Biochemist: The target is integration host factor subunit beta from Candidatus Pelagibacterales: MKRSTLIHDLAIRYKYLNHEQVERMVELAFKHLANALAEDKRIEIRGIGTWHVKTREPRLARNPRTGEKVQVGIKKNIAFRMAKDLKFRINSNTSPAEIDKKIEMMYDNKKK

The starting minibinder is: QNLSGSPGAEEASRILAEASRIFLEKVDKLIRSGSPEGRREARREAREFARMSTRIINEALNQ

Folding the sequences together gives this model.
Amino acid sequence: MKRSTLIHDLAIRYKYLNHEQVERMVELAFKHLANALAEDKRIEIRGIGTWHVKTREPRLARNPRTGEKVQVGIKKNIAFRMAKDLKFRINSNTSPAEIDKKIEMMYDNKKK
Amino acid sequence: QNLSGSPGAEEASRILAEASRIFLEKVDKLIRSGSPEGRREARREAREFARMSTRIINEALNQ
């Protein structure tokens, strides 16, 4: 799903907002998510997956021009891990009914 | 995790929930078509959503 498609579909659901207002809503929502992740948090959306911050440790790398070792600074990257049920659903070749049954079993095993 | 604690965070949580619902409904419709084409499209939609959302978050984090 592309960003433009998401904004379009949200605009259909929020009938009193124009496209520009919906676009700003989406930008604000993702900004708040990024702020939460900057605090070294994990964000899980049930049925979709988990975003988390990956901090690359400082490392030594060779300058390709001089051969000199230089320290590469710390960098934060966002990594995504798809939820097991979503991954199973999109990769299964079985009937929709069997997919639903197996996903329900996954949730029952995690209910505690 | 909800983004509770401020009016802006509460509204952001609602928008993300609605976006998630829209995405999951599209994927479910494609899978329930029962066709190999529908499943390929569902995988494409999921990869695109993951790539799009991760890119936007990463951009917001670095600005």
């Amino acid at each position: 799903m592309k960003r433009s498609t998401l904004i379009h579909d949200l605009a259909i659901r929020y009938k009193y907002l124009n496209h520009e207002q919906v676009e700003r809503m989406v930008e604000l929502a993702f900004k708040h998510l990024a702020n939460a992740l900057a605090e070294d948090k994990r964000i899980e959306i049930r049925g979709i997956g988990t975003w988390h911050v990956k901090t690359r440790e400082p490392r030594l790398a060779r300058n390709p021009r001089t051969g000199e070792k230089v320290q590469v600074g710390i960098k934060k990257n966002i990594a995504f891990r798809m939820a097991k049920d979503l991954k199973f659903r999109i990769n299964s070749n079985t009937s929709p009914a069997e997919i639903d049954k197996k996903i329900e079993m996954m949730y029952d095993n995690k209910k505690k | 995790q909800n983004l509770s604690g401020s009016p802006g965070a509460e509204e952001a949580s609602r928008i993300l929930a609605e976006a998630s619902r829209i995405f999951l409904e599209k994927v479910d419709k494609l899978i329930r078509s029962g066709s190999p084409e529908g499943r390929r499209e569902a995988r494409r939609e999921a990869r695109e959503f993951a790539r799009m959302s991760t890119r936007i978050i990463n951009e917001a984090l670095n600005q």

Structural biologist: Every structure and effect here is predicted, and none rests on a binding measurement.

Biochemist: Does the binder mutant with p.Ala9Leu and p.Met52Tyr show enhanced affinity over the starting design?

Structural biologist: No, predicted affinity is greatly diminished. Leu9, in the binder's first helix, settles against the target's His32. In the second helix, Tyr52 trades the target's Arg3 for Ile7, Val26 and Phe30, while binder Phe23 and Lys26 lose the target's Met1. The added bulk may disturb the fit nearby.

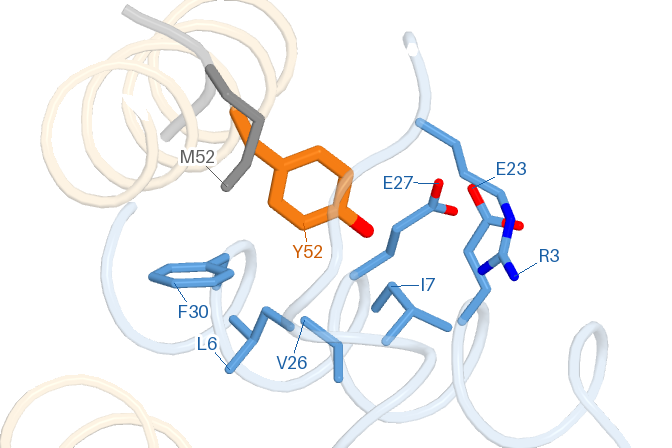
p.Met52Tyr near the target's Arg3, Ile7, Val26 and Phe30, with the old side chain gray, the new one orange and target residues blue. Here and below, any dashes link polar atoms that lie close in one sampled model; the text counts only contacts that most of the models share.

Biochemist: Rate p.Asp28Gln with p.Ser53Glu: helps, hurts or neutral?

Structural biologist: The pair is predicted to hurt. Position 28 stays on the fringe, near the target's Arg89. Glu53 keeps serine's neighbors, the target's Phe30 and Trp51, but brings a charge into those aromatic surroundings, which is probably costly.

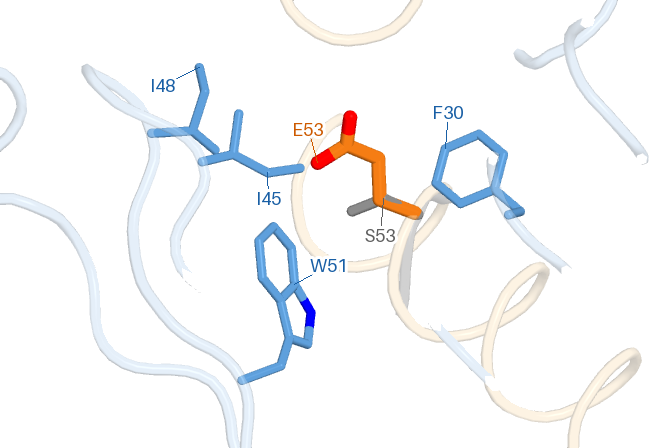
p.Ser53Glu beside the target's Phe30 and Trp51.

Biochemist: What do p.Leu3Ala, p.Ile22Glu and p.Arg43Tyr mean for target engagement?

Structural biologist: Probably much weaker engagement. Ala3, in the opening loop, lets go of the target's His32. Glu22 forms a salt bridge with the target's Arg13, but loses Leu10 and sits near the like charge of Asp9. Tyr43 still touches the target's Ile90, without arginine's hydrogen bond to its backbone. Any of these could contribute.

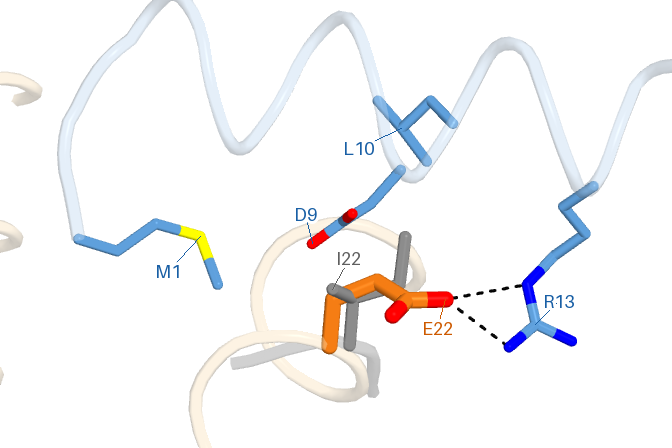
p.Ile22Glu among the target's Asp9, Leu10 and Arg13.

Biochemist: Do p.Ala12His, p.Ile56Val and p.Ile57Val compromise binding?

Structural biologist: Yes, severely, in the prediction. His12 gains a hydrogen bond to the target's His32, but the shorter valines retreat: Val56 from the target's Arg3, and Val57 from Phe30 and Trp51. I suspect that hydrophobic patch is left underfilled.

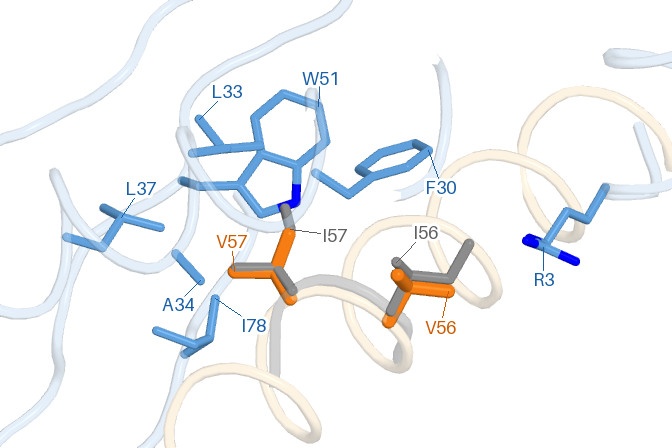
p.Ile56Val and p.Ile57Val facing the target's Arg3, Phe30 and Trp51.

Biochemist: Does the mutant with p.Lys26Arg, p.Arg39Tyr and p.Ile56Met outperform the running best?

Structural biologist: Yes, it is predicted to outperform it, and becomes the running best. Arg26 preserves the salt bridge to the target's Asp9. Where Arg39 met only the target's Asn93, Tyr39 also covers Ile90 and Ser92 and hydrogen-bonds to the backbone of Ser92 and Thr94. Flexible Met56 adds the target's Val26 and Glu27 to Arg3 and Phe30. Either broader contact could explain the gain.

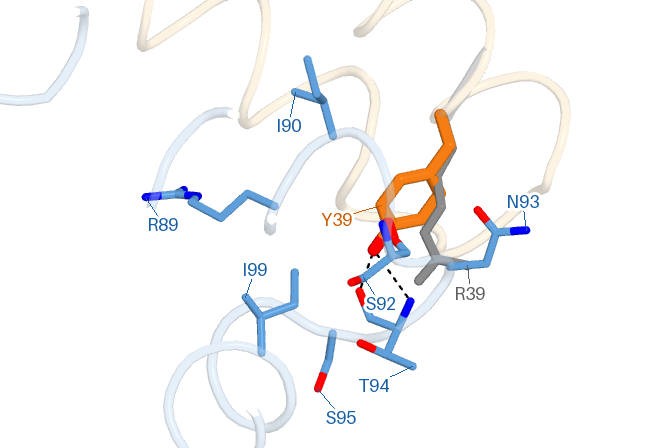
p.Arg39Tyr by the target's Ile90, Ser92, Asn93 and Thr94.

Biochemist: Is the mutant with p.Leu3Phe and p.Gln63Asn worse at binding?

Structural biologist: No, it is predicted to be equivalent, and the running best stands. Phe3 finds the target's Met25, where leucine had only glancing contacts elsewhere, and Asn63 loses a faint touch on the target's Lys31. These terminal positions seem to matter little.

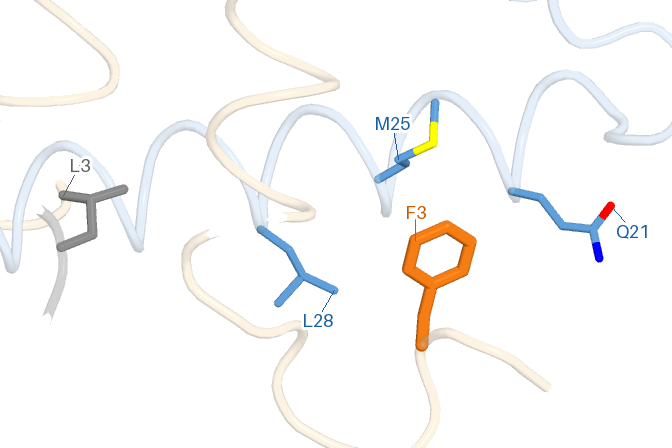
p.Leu3Phe near the target's Met25, with the old binder laid onto the new pose.

Biochemist: Do p.Arg43Met, p.Met56Phe and p.Leu61Met enhance affinity?

Structural biologist: No, computed affinity falls sharply. Met43 cannot make arginine's hydrogen bond to the target's Ile90 backbone, and the stiffer Phe56 gives up the target's Val26 and Glu27. Met61 adds the target's Ala38 and Lys76, apparently without compensating.

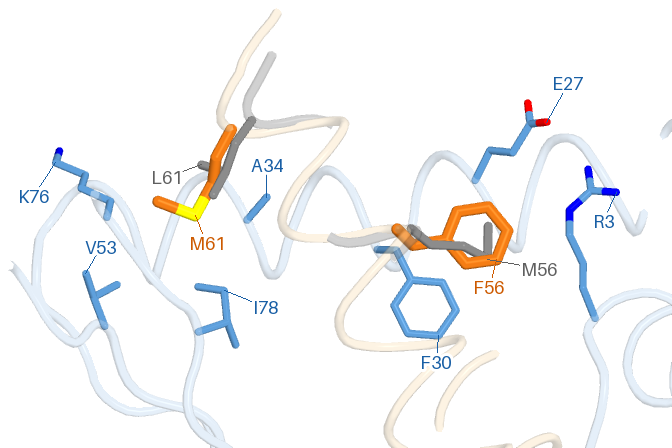
p.Leu61Met and p.Met56Phe with the target's Arg3, Glu27, Phe30, Lys76 and Ile78.

Biochemist: How would you rate p.Tyr39Met with p.Glu45Val?

Structural biologist: It hurts, by prediction. Met39 retains only the target's Ile90, shedding tyrosine's hydrogen bonds. Val45 keeps the backbone-to-backbone bond with the target's Met1 but loses glutamate's additional bond there. Both losses of polar contact plausibly count.

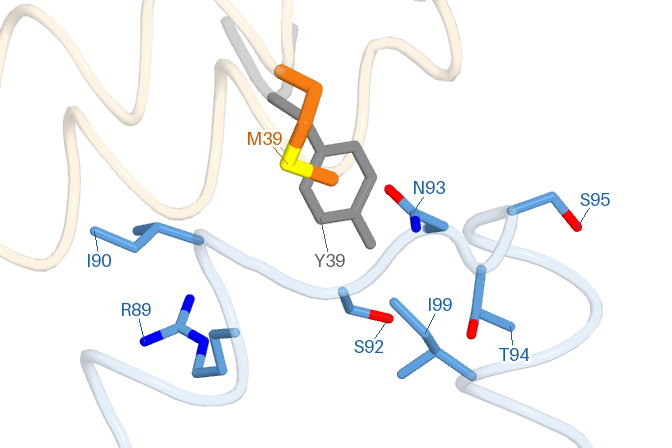
p.Tyr39Met opposite the target's Ile90, Ser92 and Asn93.

Biochemist: Predict the consequence of p.Ala19Leu with p.Leu24Val.

Structural biologist: Probably weaker engagement. In the first helix, Leu19 extends beyond the target's Leu6 to Leu10, while Val24 all but loses the target's Ile48. Crowding at 19 or valine's poorer fit in a helix could be responsible.

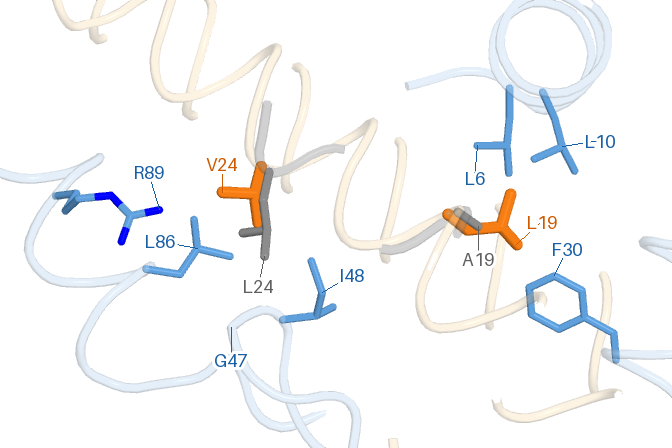
p.Ala19Leu and p.Leu24Val with the target's Leu6, Leu10 and Ile48.

Biochemist: Is binding compromised by p.Gly8Phe, p.Leu16Trp and p.Tyr39Gln?

Structural biologist: Yes, the model says it is. Phe8 picks up the target's Leu28, and Trp16 adds Ile45 and a hydrogen bond to the Ala29 backbone. Gln39 bonds to the target's backbone at Arg89, Ile90 and Ser92, but no longer lies against Ile90 or Asn93. Hydrogen bonds may not substitute for the ring's coverage, though the bulkier replacements could also be at fault.

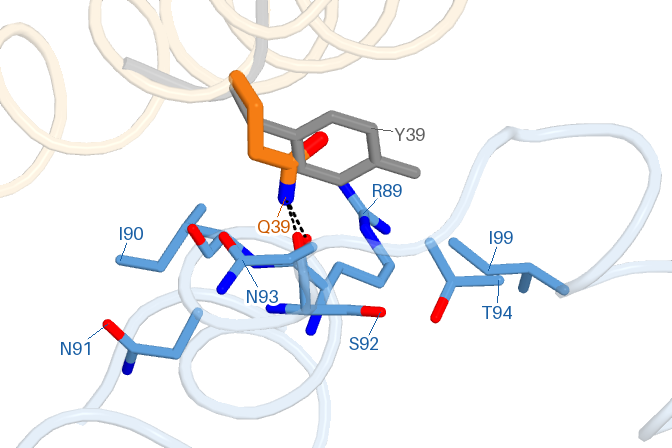
p.Tyr39Gln alongside the target's Arg89, Ile90 and Ser92.

Biochemist: Does the mutant with p.Ile31Pro and p.Glu45Asp outperform the running best?

Structural biologist: No, it is predicted to underperform badly. Pro31 loses a marginal contact with the target's Arg89, and proline may distort the first helix. The shorter Asp45 keeps only the backbone-to-backbone bond with the target's Met1. Binder Arg26 also loses its salt bridge.

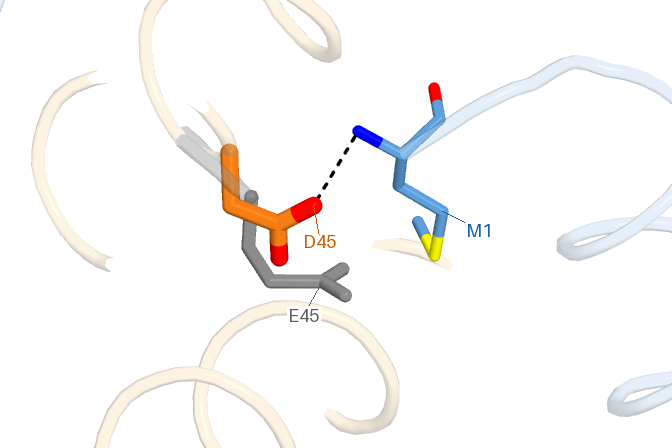
p.Glu45Asp next to the target's Met1.

Biochemist: Is the mutant with p.Arg26Asp and p.Glu45Lys a worse binder?

Structural biologist: Yes, it is expected to be worse. Asp26 turns the salt bridge with the target's Asp9 into a meeting of like charges. Lys45 hardly reaches the target's Met1 and loses its hydrogen bonds. Both charge reversals look unsuitable.

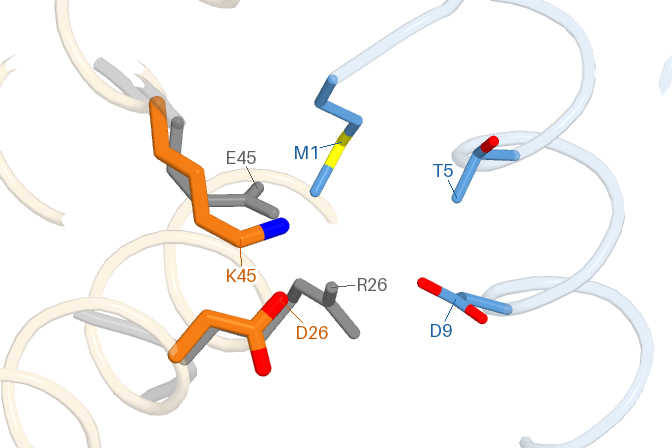
p.Arg26Asp and p.Glu45Lys near the target's Asp9 and Met1.

Biochemist: Is affinity enhanced by p.Ala9Thr, p.Pro36Thr and p.Phe49Lys?

Structural biologist: No, predicted affinity is diminished. Both threonines are peripheral, making little or no contact. Lys49 still touches the target's Met1, but loses phenylalanine's backbone bond to it and the contact with Ile48. A charge probably suits this nonpolar spot poorly.

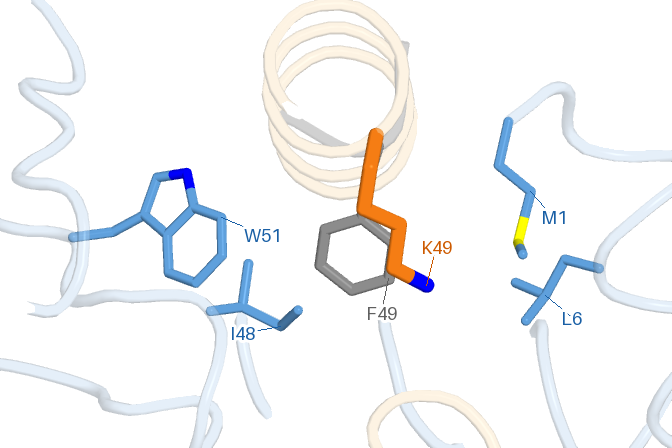
p.Phe49Lys near the target's Met1 and Ile48.

Biochemist: Does p.Ala19Leu with p.Thr54Ser help or hurt?

Structural biologist: It is predicted to hurt. Leu19 now spreads from the target's Leu6 to Leu10, Val26 and Phe30, while Ser54, lacking threonine's methyl, slips off the target's Ile78. Both mutants with Leu19 fall behind despite its extra contacts, suggesting limited room, though it never appears alone.

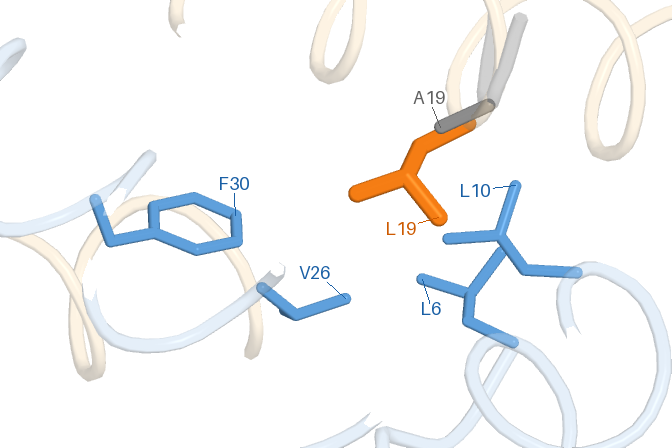
p.Ala19Leu among the target's Leu6, Leu10, Val26 and Phe30.

Biochemist: What happens to engagement with p.Tyr39Leu and p.Met56Gly?

Structural biologist: It probably weakens. Leu39 holds only the target's Ile90, without tyrosine's hydrogen bonds. Gly56 has no side chain to cover the target's Arg3, Val26, Glu27 and Phe30, and may also loosen the second helix.

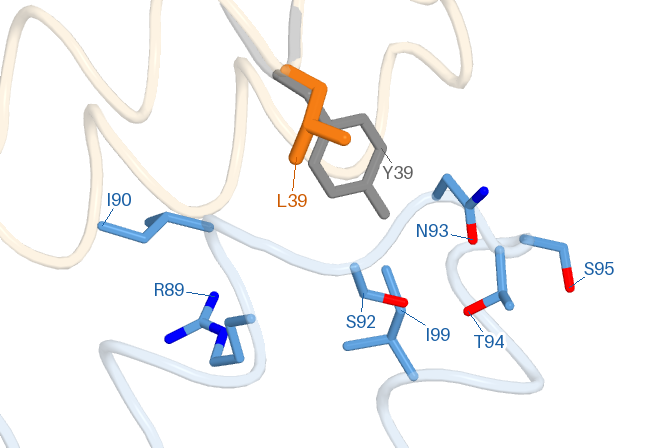
p.Tyr39Leu by the target's Ile90, Ser92 and Asn93.

Biochemist: Do p.Ala12Gly and p.Ile57Leu compromise binding?

Structural biologist: No, they are a predicted improvement, and this mutant becomes the running best. Gly12 draws back from the target's Ala29 and His32. Leu57 drops the target's Ala34 but keeps Phe30, Leu33, Leu37, Trp51 and Ile78. Binder Leu16 shifts from the target's Ala29 and Phe30 to Ile45 and Trp51, and Arg26 loses its salt bridge. The helices may seat better, but the contacts don't clearly explain the gain.

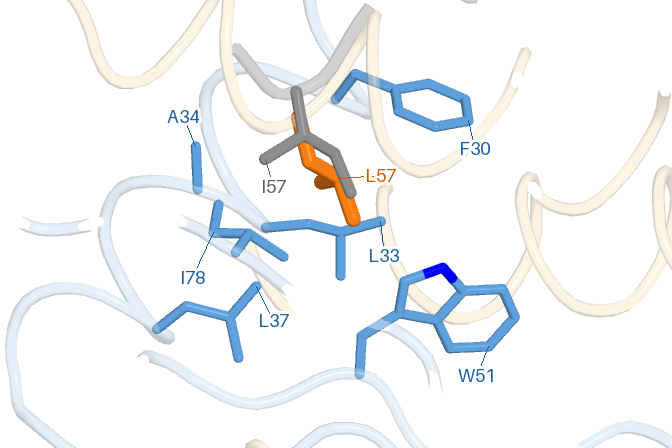
p.Ile57Leu against the target's Phe30, Leu33, Leu37, Trp51 and Ile78.

Biochemist: Does the mutant with p.Leu24Asn, p.Phe49Leu and p.Ala60Val outperform the running best?

Structural biologist: No, they perform alike in the prediction, so the running best stays. Asn24 exchanges nonpolar contact with the target's Ile48 for hydrogen bonds to Gly47 and Arg89. Leu49 moves from the target's Met1 and Trp51 to Ile48. Val60 adds the target's Ala34 but loses a backbone hydrogen bond to Lys31. These trades may cancel.

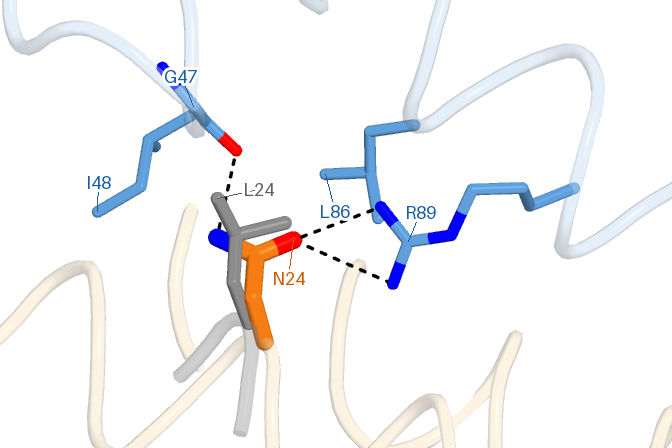
p.Leu24Asn near the target's Gly47, Ile48 and Arg89.

Biochemist: Which design is best overall?

Structural biologist: The one carrying p.Ala12Gly, p.Lys26Arg, p.Arg39Tyr, p.Ile56Met and p.Ile57Leu. It is predicted to bind better than the start, with a confidently modelled interface: QNLSGSPGAEEGSRILAEASRIFLERVDKLIRSGSPEGYREARREAREFARMSTRMLNEALNQ

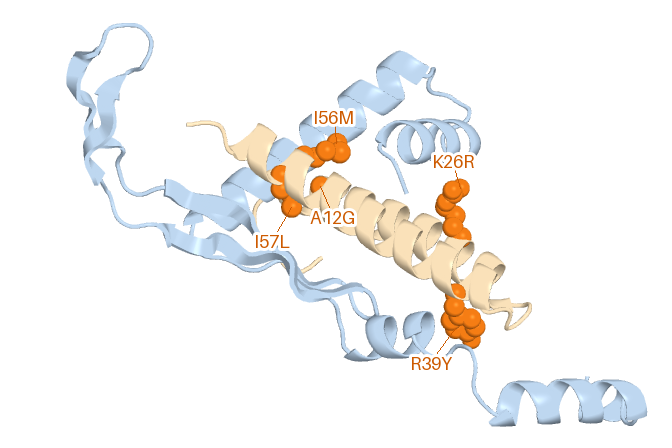
The whole final complex, with the target pale blue, the binder pale orange and side chains that differ from the start as orange spheres.

Biochemist: What does this target want from a binder?

Structural biologist: The replacements come in groups, so individual preferences are inferred. The predictions favor well-fitted nonpolar side chains at the center: binder Leu16 and Leu57 against the target's Leu33 and Trp51, Met56 over Phe30, Phe23 by Ile48, and Leu61 on Ile78. They favor small residues at binder positions 12, 19 and 53, and a nonpolar one at 49.

Around that center, they favor Tyr39 and Arg43 at the target's Ile90 to Asn93 stretch, Glu45 hydrogen-bonded to the target's Met1, and a basic residue at 26, although its salt bridge is dispensable. Binder Glu18 and Glu25 pair with the target's Arg13, while the binder's ends appear tolerant.

They disfavor acids at binder positions 22 and 26 near the target's Asp9, charges at 49 and 53, shorter side chains at 56 and 57, aromatic bulk at 52 and 56, and proline at 31. Extra contacts alone do not ensure stronger predicted binding.